# Minibinder design against a lipocalin-like domain

The starting design is a 94-residue minibinder with three helices, set against a lipocalin-like domain-containing protein from FCB group bacteria. All structures and binding effects here are computational estimates that await experimental testing.

Target: MNGCSGSDSTSVDDPVEAEPHELEGAWTTTGTDDRYGEASVRMQMKADGDLVVTIDLAVGGTLRFAGEWETQEKMLLLTGTYFEPDGQASATWSVEGDSVMVLRAADGDQQRWRRAG

Starting design: DQNPYQTLAIIAPIIDRINDAADRIEASGGRNKRAQRELARLLEELKRNARELERAIRRAEAAGYKIQWYVLLARNYVRAVVRDAEDYLRELAQ

This is the structural model for those sequences.
């Protein structure tokens, strides 16, 4: 590892890997309803396009799902066998002040996710 | 009368125990009959709670609660675990 020759192995088939995407990282939201309960949800959007969703339930218990994420301009695409329909979900995205991701579904439903850690 | 979040909290450890039982069955090359019976028992418990999850989602929707997509994703995951465990036990019985 110490004498690695890196210059001859250069491959630029995915330039996004060299520069972090605005959505890259961890984002959290809280599913709260005084009648229907509470959950903390984390979405980890990794540099390699992997997605991990973690649901921590206030009453105890954790569910974790794996998938993939990518963007096409202002459209966020999530892929995984559990997403509807046909293994894919999508939303328009924007980021406010590098701290809040806003996702808007086609039906106008909107979600706010705070950048974590 | 449980909401979807409470039902998922009950389901999460059941899935963990199903995975543990499946690991014990695999470790024995399919010879661990106690783990097979345990998996079957856990699967029936999971199926009961999966049906309750479906009902809880419908009740919440009927009451005007907006079901978040990650709750629906979790529901789809539960469906997949049930299907996969059913298939696994069926294969072991052959």
């Amino acid at each position: 590892m110490n004498g690695c020759s890196g210059s001859d192995s250069t491959s630029v088939d995915d330039p996004v890997e060299a520069e972090p995407h605005e959505l890259e990282g961890a984002w959290t939201t809280t599913g709260t309803d005084d009648r229907y309960g509470e959950a903390s949800v984390r979405m980890q959007m990794k540099a390699d396009g992997d997605l991990v969703v973690t649901i921590d339930l206030a009453v105890g218990g954790t569910l974790r799902f794996a998938g993939e994420w990518e963007t096409q301009e202002k459209m966020l695409l999530l892929t995984g066998t559990y997403f509807e329909p046909d293994g894919q979900a999508s939303a328009t995205w924007s980021v406010e002040g590098d701290s809040v991701m806003v996702l808007r579904a086609a039906d106008g439903d909107q979600q706010r996710w705070r950048r974590a850690g | 009368d449980q909401n979807p979040y409470q039902t998922l909290a009950i389901i999460a450890p059941i899935i963990d125990r199903i995975n543990d039982a499946a690991d014990r069955i695999e470790a024995s090359g399919g010879r661990n009959k106690r783990a097979q019976r345990e998996l079957a028992r856990l699967l029936e418990e999971l199926k009961r709670n999966a049906r309750e999850l479906e009902r809880a989602i419908r009740r919440a929707e009927a009451a005007g609660y907006k079901i978040q997509w990650y709750v629906l994703l979790a529901r789809n995951y539960v469906r997949a675990v049930v299907r996969d465990a059913e298939d696994y036990l069926r294969e072991l019985a052959q």

Helix 3 lays Trp69, Tyr70, Leu73 and Tyr77 across a hydrophobic surface that includes the target's Val41, Ile55, Phe65, Tyr82 and Phe83. Helix 1 meets target Leu57 and Leu63, while the binder's Asn3 and Tyr65 flank target Tyr36. Each mutant is built on and compared with the reference, the best design up to that point.

## 1. Y77S

Y77S leaves predicted binding essentially unchanged and is not kept. Serine still touches the target's Phe65 and Tyr82, as tyrosine did, suggesting that the ring adds little in this pose.

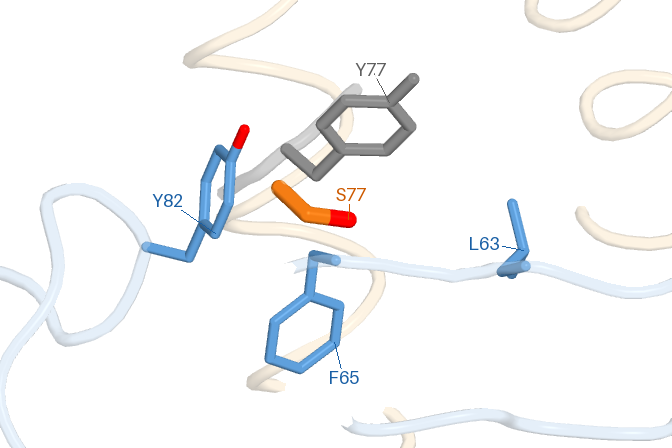
Y77S beside target Leu63, Phe65 and Tyr82, with the old side chain gray, the new one orange and the target blue. Dashes in these pictures mark polar contacts in a single prediction; some don't hold up in repeat predictions, and the text doesn't count them.

## 2. K66Y

K66Y is computed to be about neutral, and the reference stands. The loop lysine forms a salt bridge with target Asp109, which tyrosine only grazes, so this charge pair appears dispensable.

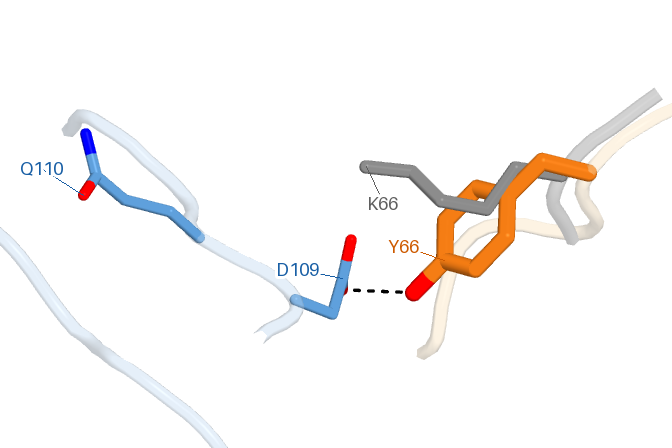
K66Y near target Asp109 and Gln110.

## 3. N3F/A63Y/Y65H/L73W

N3F/A63Y/Y65H/L73W gives a predicted gain and becomes the reference. On helix 3, Trp73 reaches beyond leucine's partners to target Met43, Val53 and Leu78. The binder's His65 adds a hydrogen bond to target Arg35, Phe3 trades target Tyr36 for Arg35, and Tyr63 makes no lasting contact. Fuller hydrophobic packing and the added bond may both help, but their contributions cannot be separated.

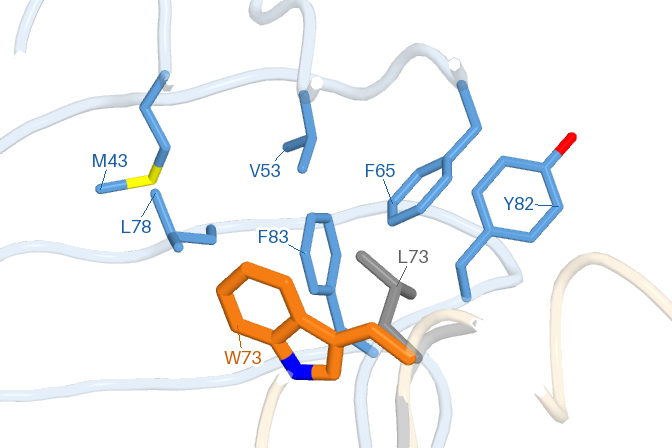
L73W among target Met43, Val53, Phe65, Leu78, Tyr82 and Phe83.

## 4. L8W/K66E/N76D

L8W/K66E/N76D brings a large predicted loss and is dropped. The mutant cannot be placed reliably, leaving its contacts unknown. Lys66 paired with target Asp109 and Asn76 hydrogen-bonded to target Glu84, so acids at these positions may be repelled. Tryptophan could also crowd helix 1.

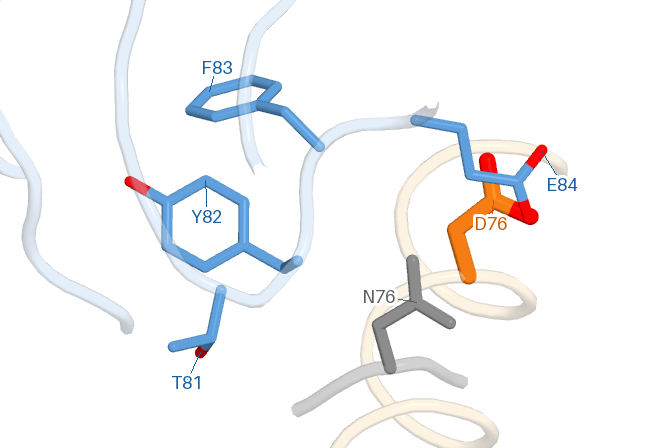
The N76D site near target Tyr82, Phe83 and Glu84.

## 5. Y5F/A9E/A12E/Y77F

With Y5F/A9E/A12E/Y77F, predicted binding is much weaker. Removing the tyrosine hydroxyls costs position 5 its hydrogen bonds to the backbone of target Glu38, Ala58 and Val59, and position 77 its bond to the Arg64 backbone. The helix 1 glutamates lie against target Val59 and Leu63, probably poor neighbors for a charge.

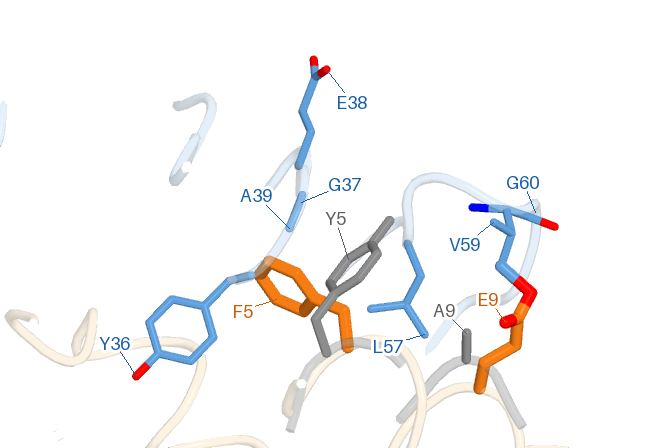
Y5F and A9E near target Tyr36, Glu38, Leu57 and Val59.

## 6. N76W

N76W is computed to be unfavorable. Tryptophan keeps asparagine's contact with target Tyr82 and Glu84 but forfeits the hydrogen bonds to the Tyr82 backbone and to Glu84. This spot on helix 3 seems to value polar pairing over bulk.

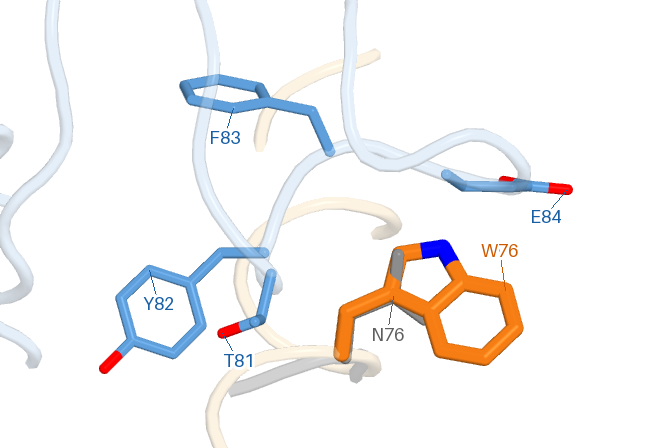
N76W beside target Tyr82 and Glu84.

## 7. A9Y/Y70W/W73L

For A9Y/Y70W/W73L, the predicted loss is large. Tyr9 adds a hydrogen bond to the target's Tyr36 backbone, but Trp70 loses target Gly31, and Leu73 gives up Met43, Val53 and Leu78. The pose shifts, perhaps to accommodate the larger residues at 9 and 70.

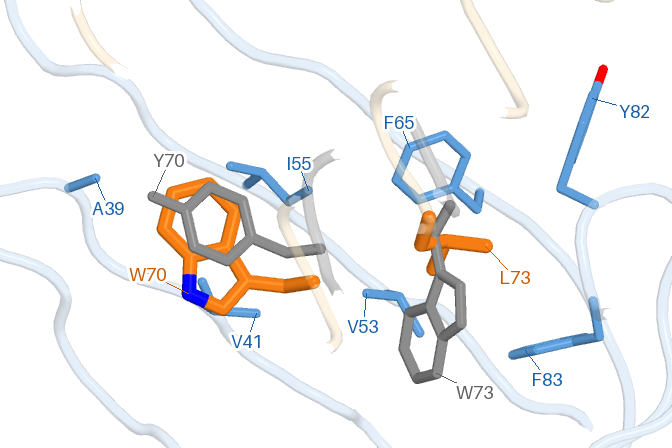
W73L and Y70W near target Val41, Ile55, Phe65 and Phe83.

## 8. H65Y/W73L/Y77S

H65Y/W73L/Y77S is computed to be strongly unfavorable. The binder's Tyr65 keeps histidine's partners, but Leu73 no longer reaches target Met43 or Leu78, and Ser77 loses target Leu63 and the Arg64 backbone bond. Shrinking both helix 3 residues probably leaves the hydrophobic surface underfilled.

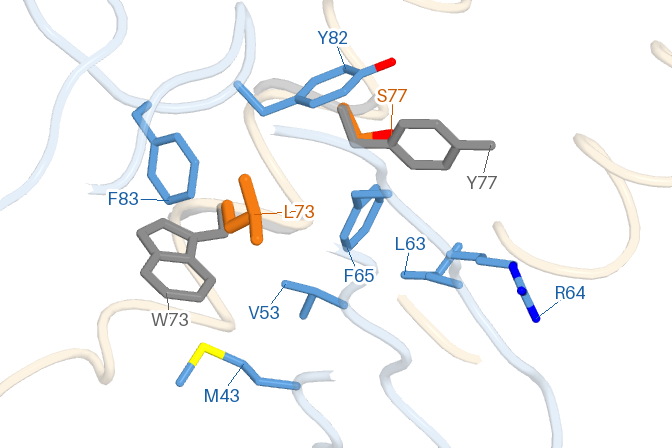
W73L and Y77S near target Val53, Leu63, Phe65 and Tyr82.

## 9. I15L/Y63A/H65R/W73L

Predicted binding falls sharply with I15L/Y63A/H65R/W73L. The binder's Arg65 loses histidine's hold on target Arg35 and Tyr36, possibly through charge repulsion, and Leu73 covers less surface than tryptophan. Binder positions 15 and 63 make little or no contact before or after.

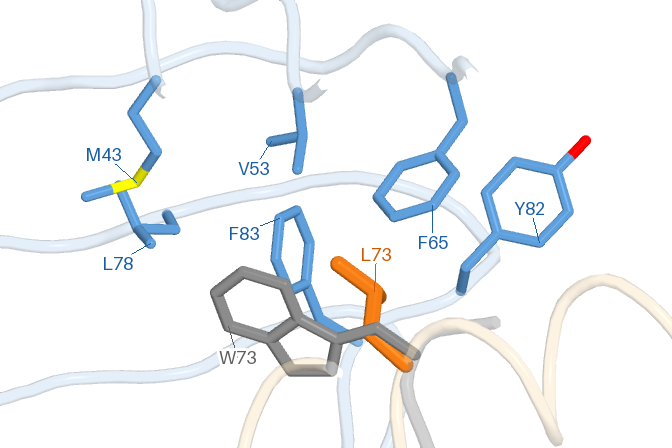
W73L among target Met43, Val53, Phe65 and Phe83.

## 10. K66E/Y70I/R75N/Y77S

K66E/Y70I/R75N/Y77S produces a large predicted loss. Glu66 faces a like charge at target Asp109, and Asn75 loses arginine's salt bridge to target Glu84. Ile70 retains only target Val41 and Ser77 only target Phe65, so both charge pairing and packing appear to suffer.

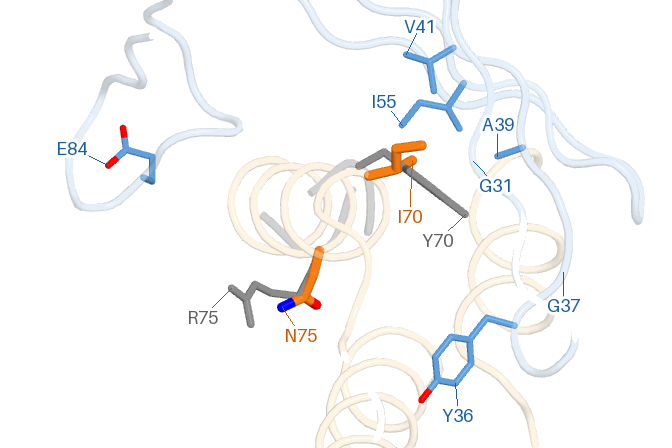
Y70I and R75N near target Ala39, Val41, Ile55 and Glu84.

## 11. Y5H

Y5H is computed to be favorable and becomes the reference. Histidine exchanges tyrosine's broad contacts around target Glu38 and Val59 for a hydrogen bond to the Tyr36 backbone. The binder's Tyr70 also gains a bond to the target's Gly31 backbone. Since contacts at position 5 shrink, the smaller polar ring may simply let the binder sit better.

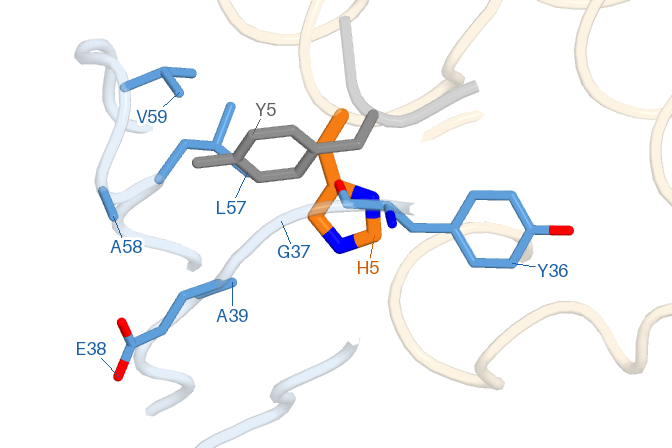
Y5H near target Tyr36, Glu38, Leu57 and Val59.

## 12. Y77A

Y77A makes predicted binding much weaker. Alanine still touches target Phe65 and Tyr82 but loses Leu63 and the Arg64 backbone bond. The starting tyrosine had neither of those interactions, which may explain why serine was tolerated in mutant 1.

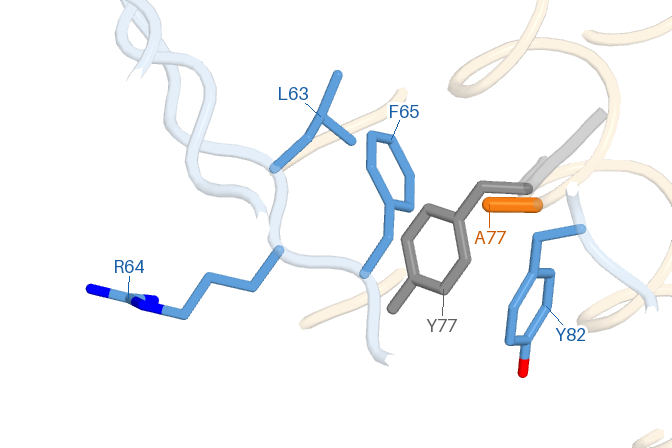
Y77A beside target Leu63, Arg64, Phe65 and Tyr82.

## 13. F3N/H65R/W73I

The result for F3N/H65R/W73I is a predicted loss. Asn3 adds a hydrogen bond to the target's Arg35 backbone. The binder's Arg65 pairs with target Asp33, but replaces histidine's hydrogen bonds with a like charge beside Arg35. Ile73 also loses target Met43, Val53 and Leu78, and these costs may outweigh the additions.

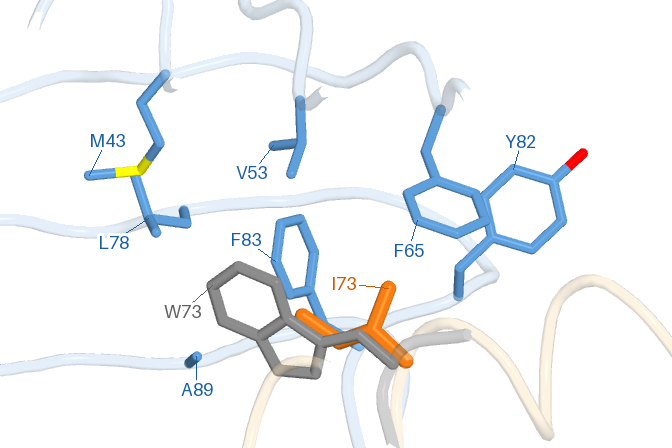
W73I among target Met43, Val53, Phe65 and Phe83.

## 14. A35G/W73L/A74G

Predicted binding is weaker for A35G/W73L/A74G. Leu73 keeps only target Phe65 and Phe83. Position 35 stays clear of the target and position 74 still just brushes it, so any cost from the glycines may lie in less stable helices.

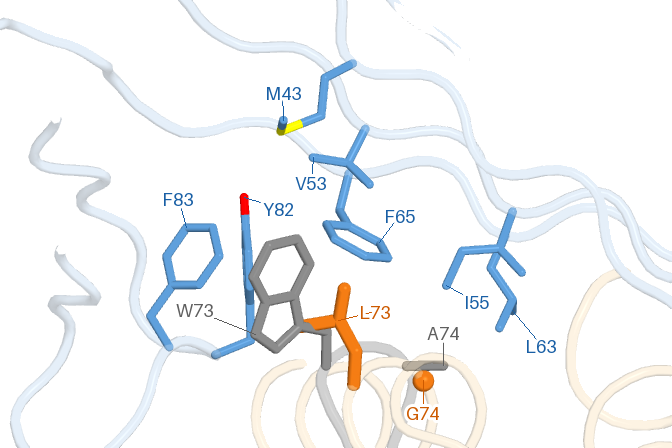
W73L and A74G near target Ile55, Leu63, Phe65 and Phe83.

## 15. F3N/Y63E/W73L

F3N/Y63E/W73L yields a predicted gain and becomes the reference. On helix 2, Glu63 forms a salt bridge with target Arg35, where tyrosine made no lasting contact. Asn3 stays against target Tyr36, and Leu73 settles for target Phe65, Tyr82 and Phe83. The new charge pair plausibly offsets the reduced packing, although no mutant isolates it.

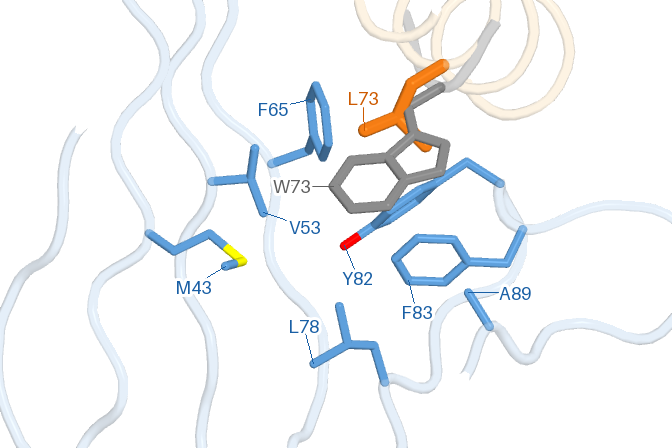
W73L near target Val53, Phe65, Tyr82 and Phe83.

## 16. L8E/L73F/Y77W

L8E/L73F/Y77W is computed to be highly unfavorable. No dependable binding arrangement emerges. Glutamate would put a charge where Leu8 met target Leu57 and Leu63, and the enlarged residues at 73 and 77 might compete for room over target Phe65.

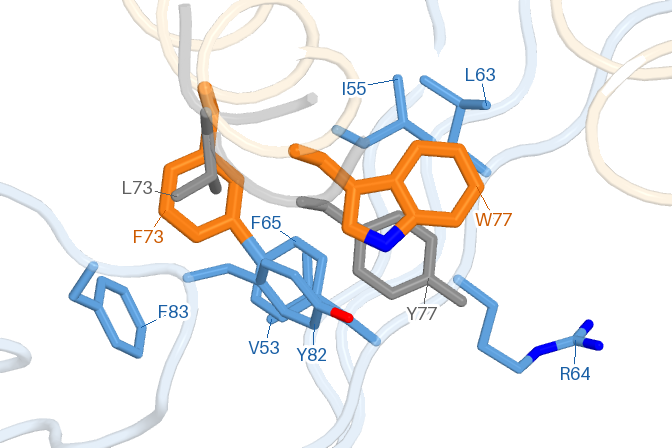
The L73F and Y77W sites near target Leu63, Phe65, Tyr82 and Phe83.

## 17. Q68E/L73E/R83Q

Q68E/L73E/R83Q leads to a large predicted loss. Glu68 leaves glutamine's partner, target Asp33, and Gln83 loses a marginal contact with target Thr81. Glu73 hydrogen-bonds to the target's Phe83 backbone, but that probably cannot repay placing a charge against Phe65 and Phe83.

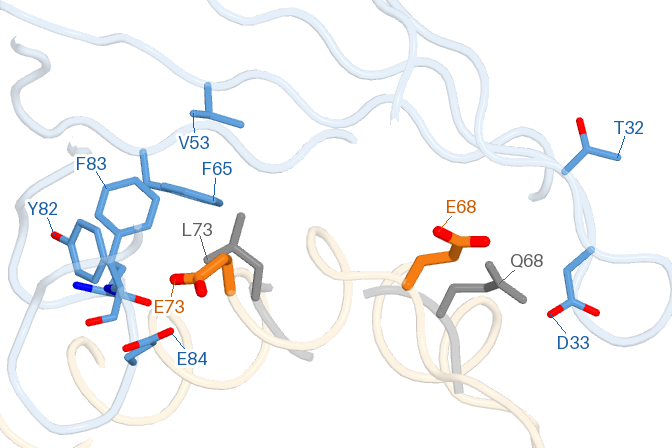
L73E and Q68E near target Asp33, Phe65 and Phe83.

## The resulting design

Mutant 15 is the best overall. It differs from the start by the replacements Y5H/A63E/Y65H, with a confidently modelled interface and much stronger predicted binding.

Final design: DQNPHQTLAIIAPIIDRINDAADRIEASGGRNKRAQRELARLLEELKRNARELERAIRRAEAEGHKIQWYVLLARNYVRAVVRDAEDYLRELAQ

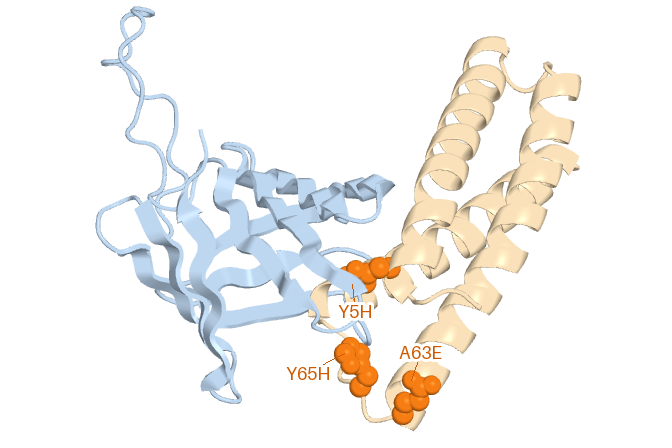
The final complex, with the target pale blue, the binder pale orange and side chains that differ from the start as orange spheres.

## What the predictions favor

The predictions favor large hydrophobic side chains along helix 3: Trp69 and Tyr70 over target Val41, leucine or tryptophan at 73 against target Phe65 and Phe83, and Tyr77 reaching target Leu63. Beside them, Asn76 supplies a hydrogen bond to the target's Tyr82 backbone. On helix 1, Leu8 covers target Leu57 and Leu63, with small alanines at 9 and 12.

Around target Asp33, Arg35 and Tyr36, the favored binder residues are polar: His5 and His65 for hydrogen bonds and Glu63 for a salt bridge.

The clearest changes to avoid are alanine at 77 and tryptophan at 76. Combined replacements also argue, less directly, against charges on the hydrophobic surface, acids near target Glu84 or Asp109, arginine at binder position 65, and glycines within the helices.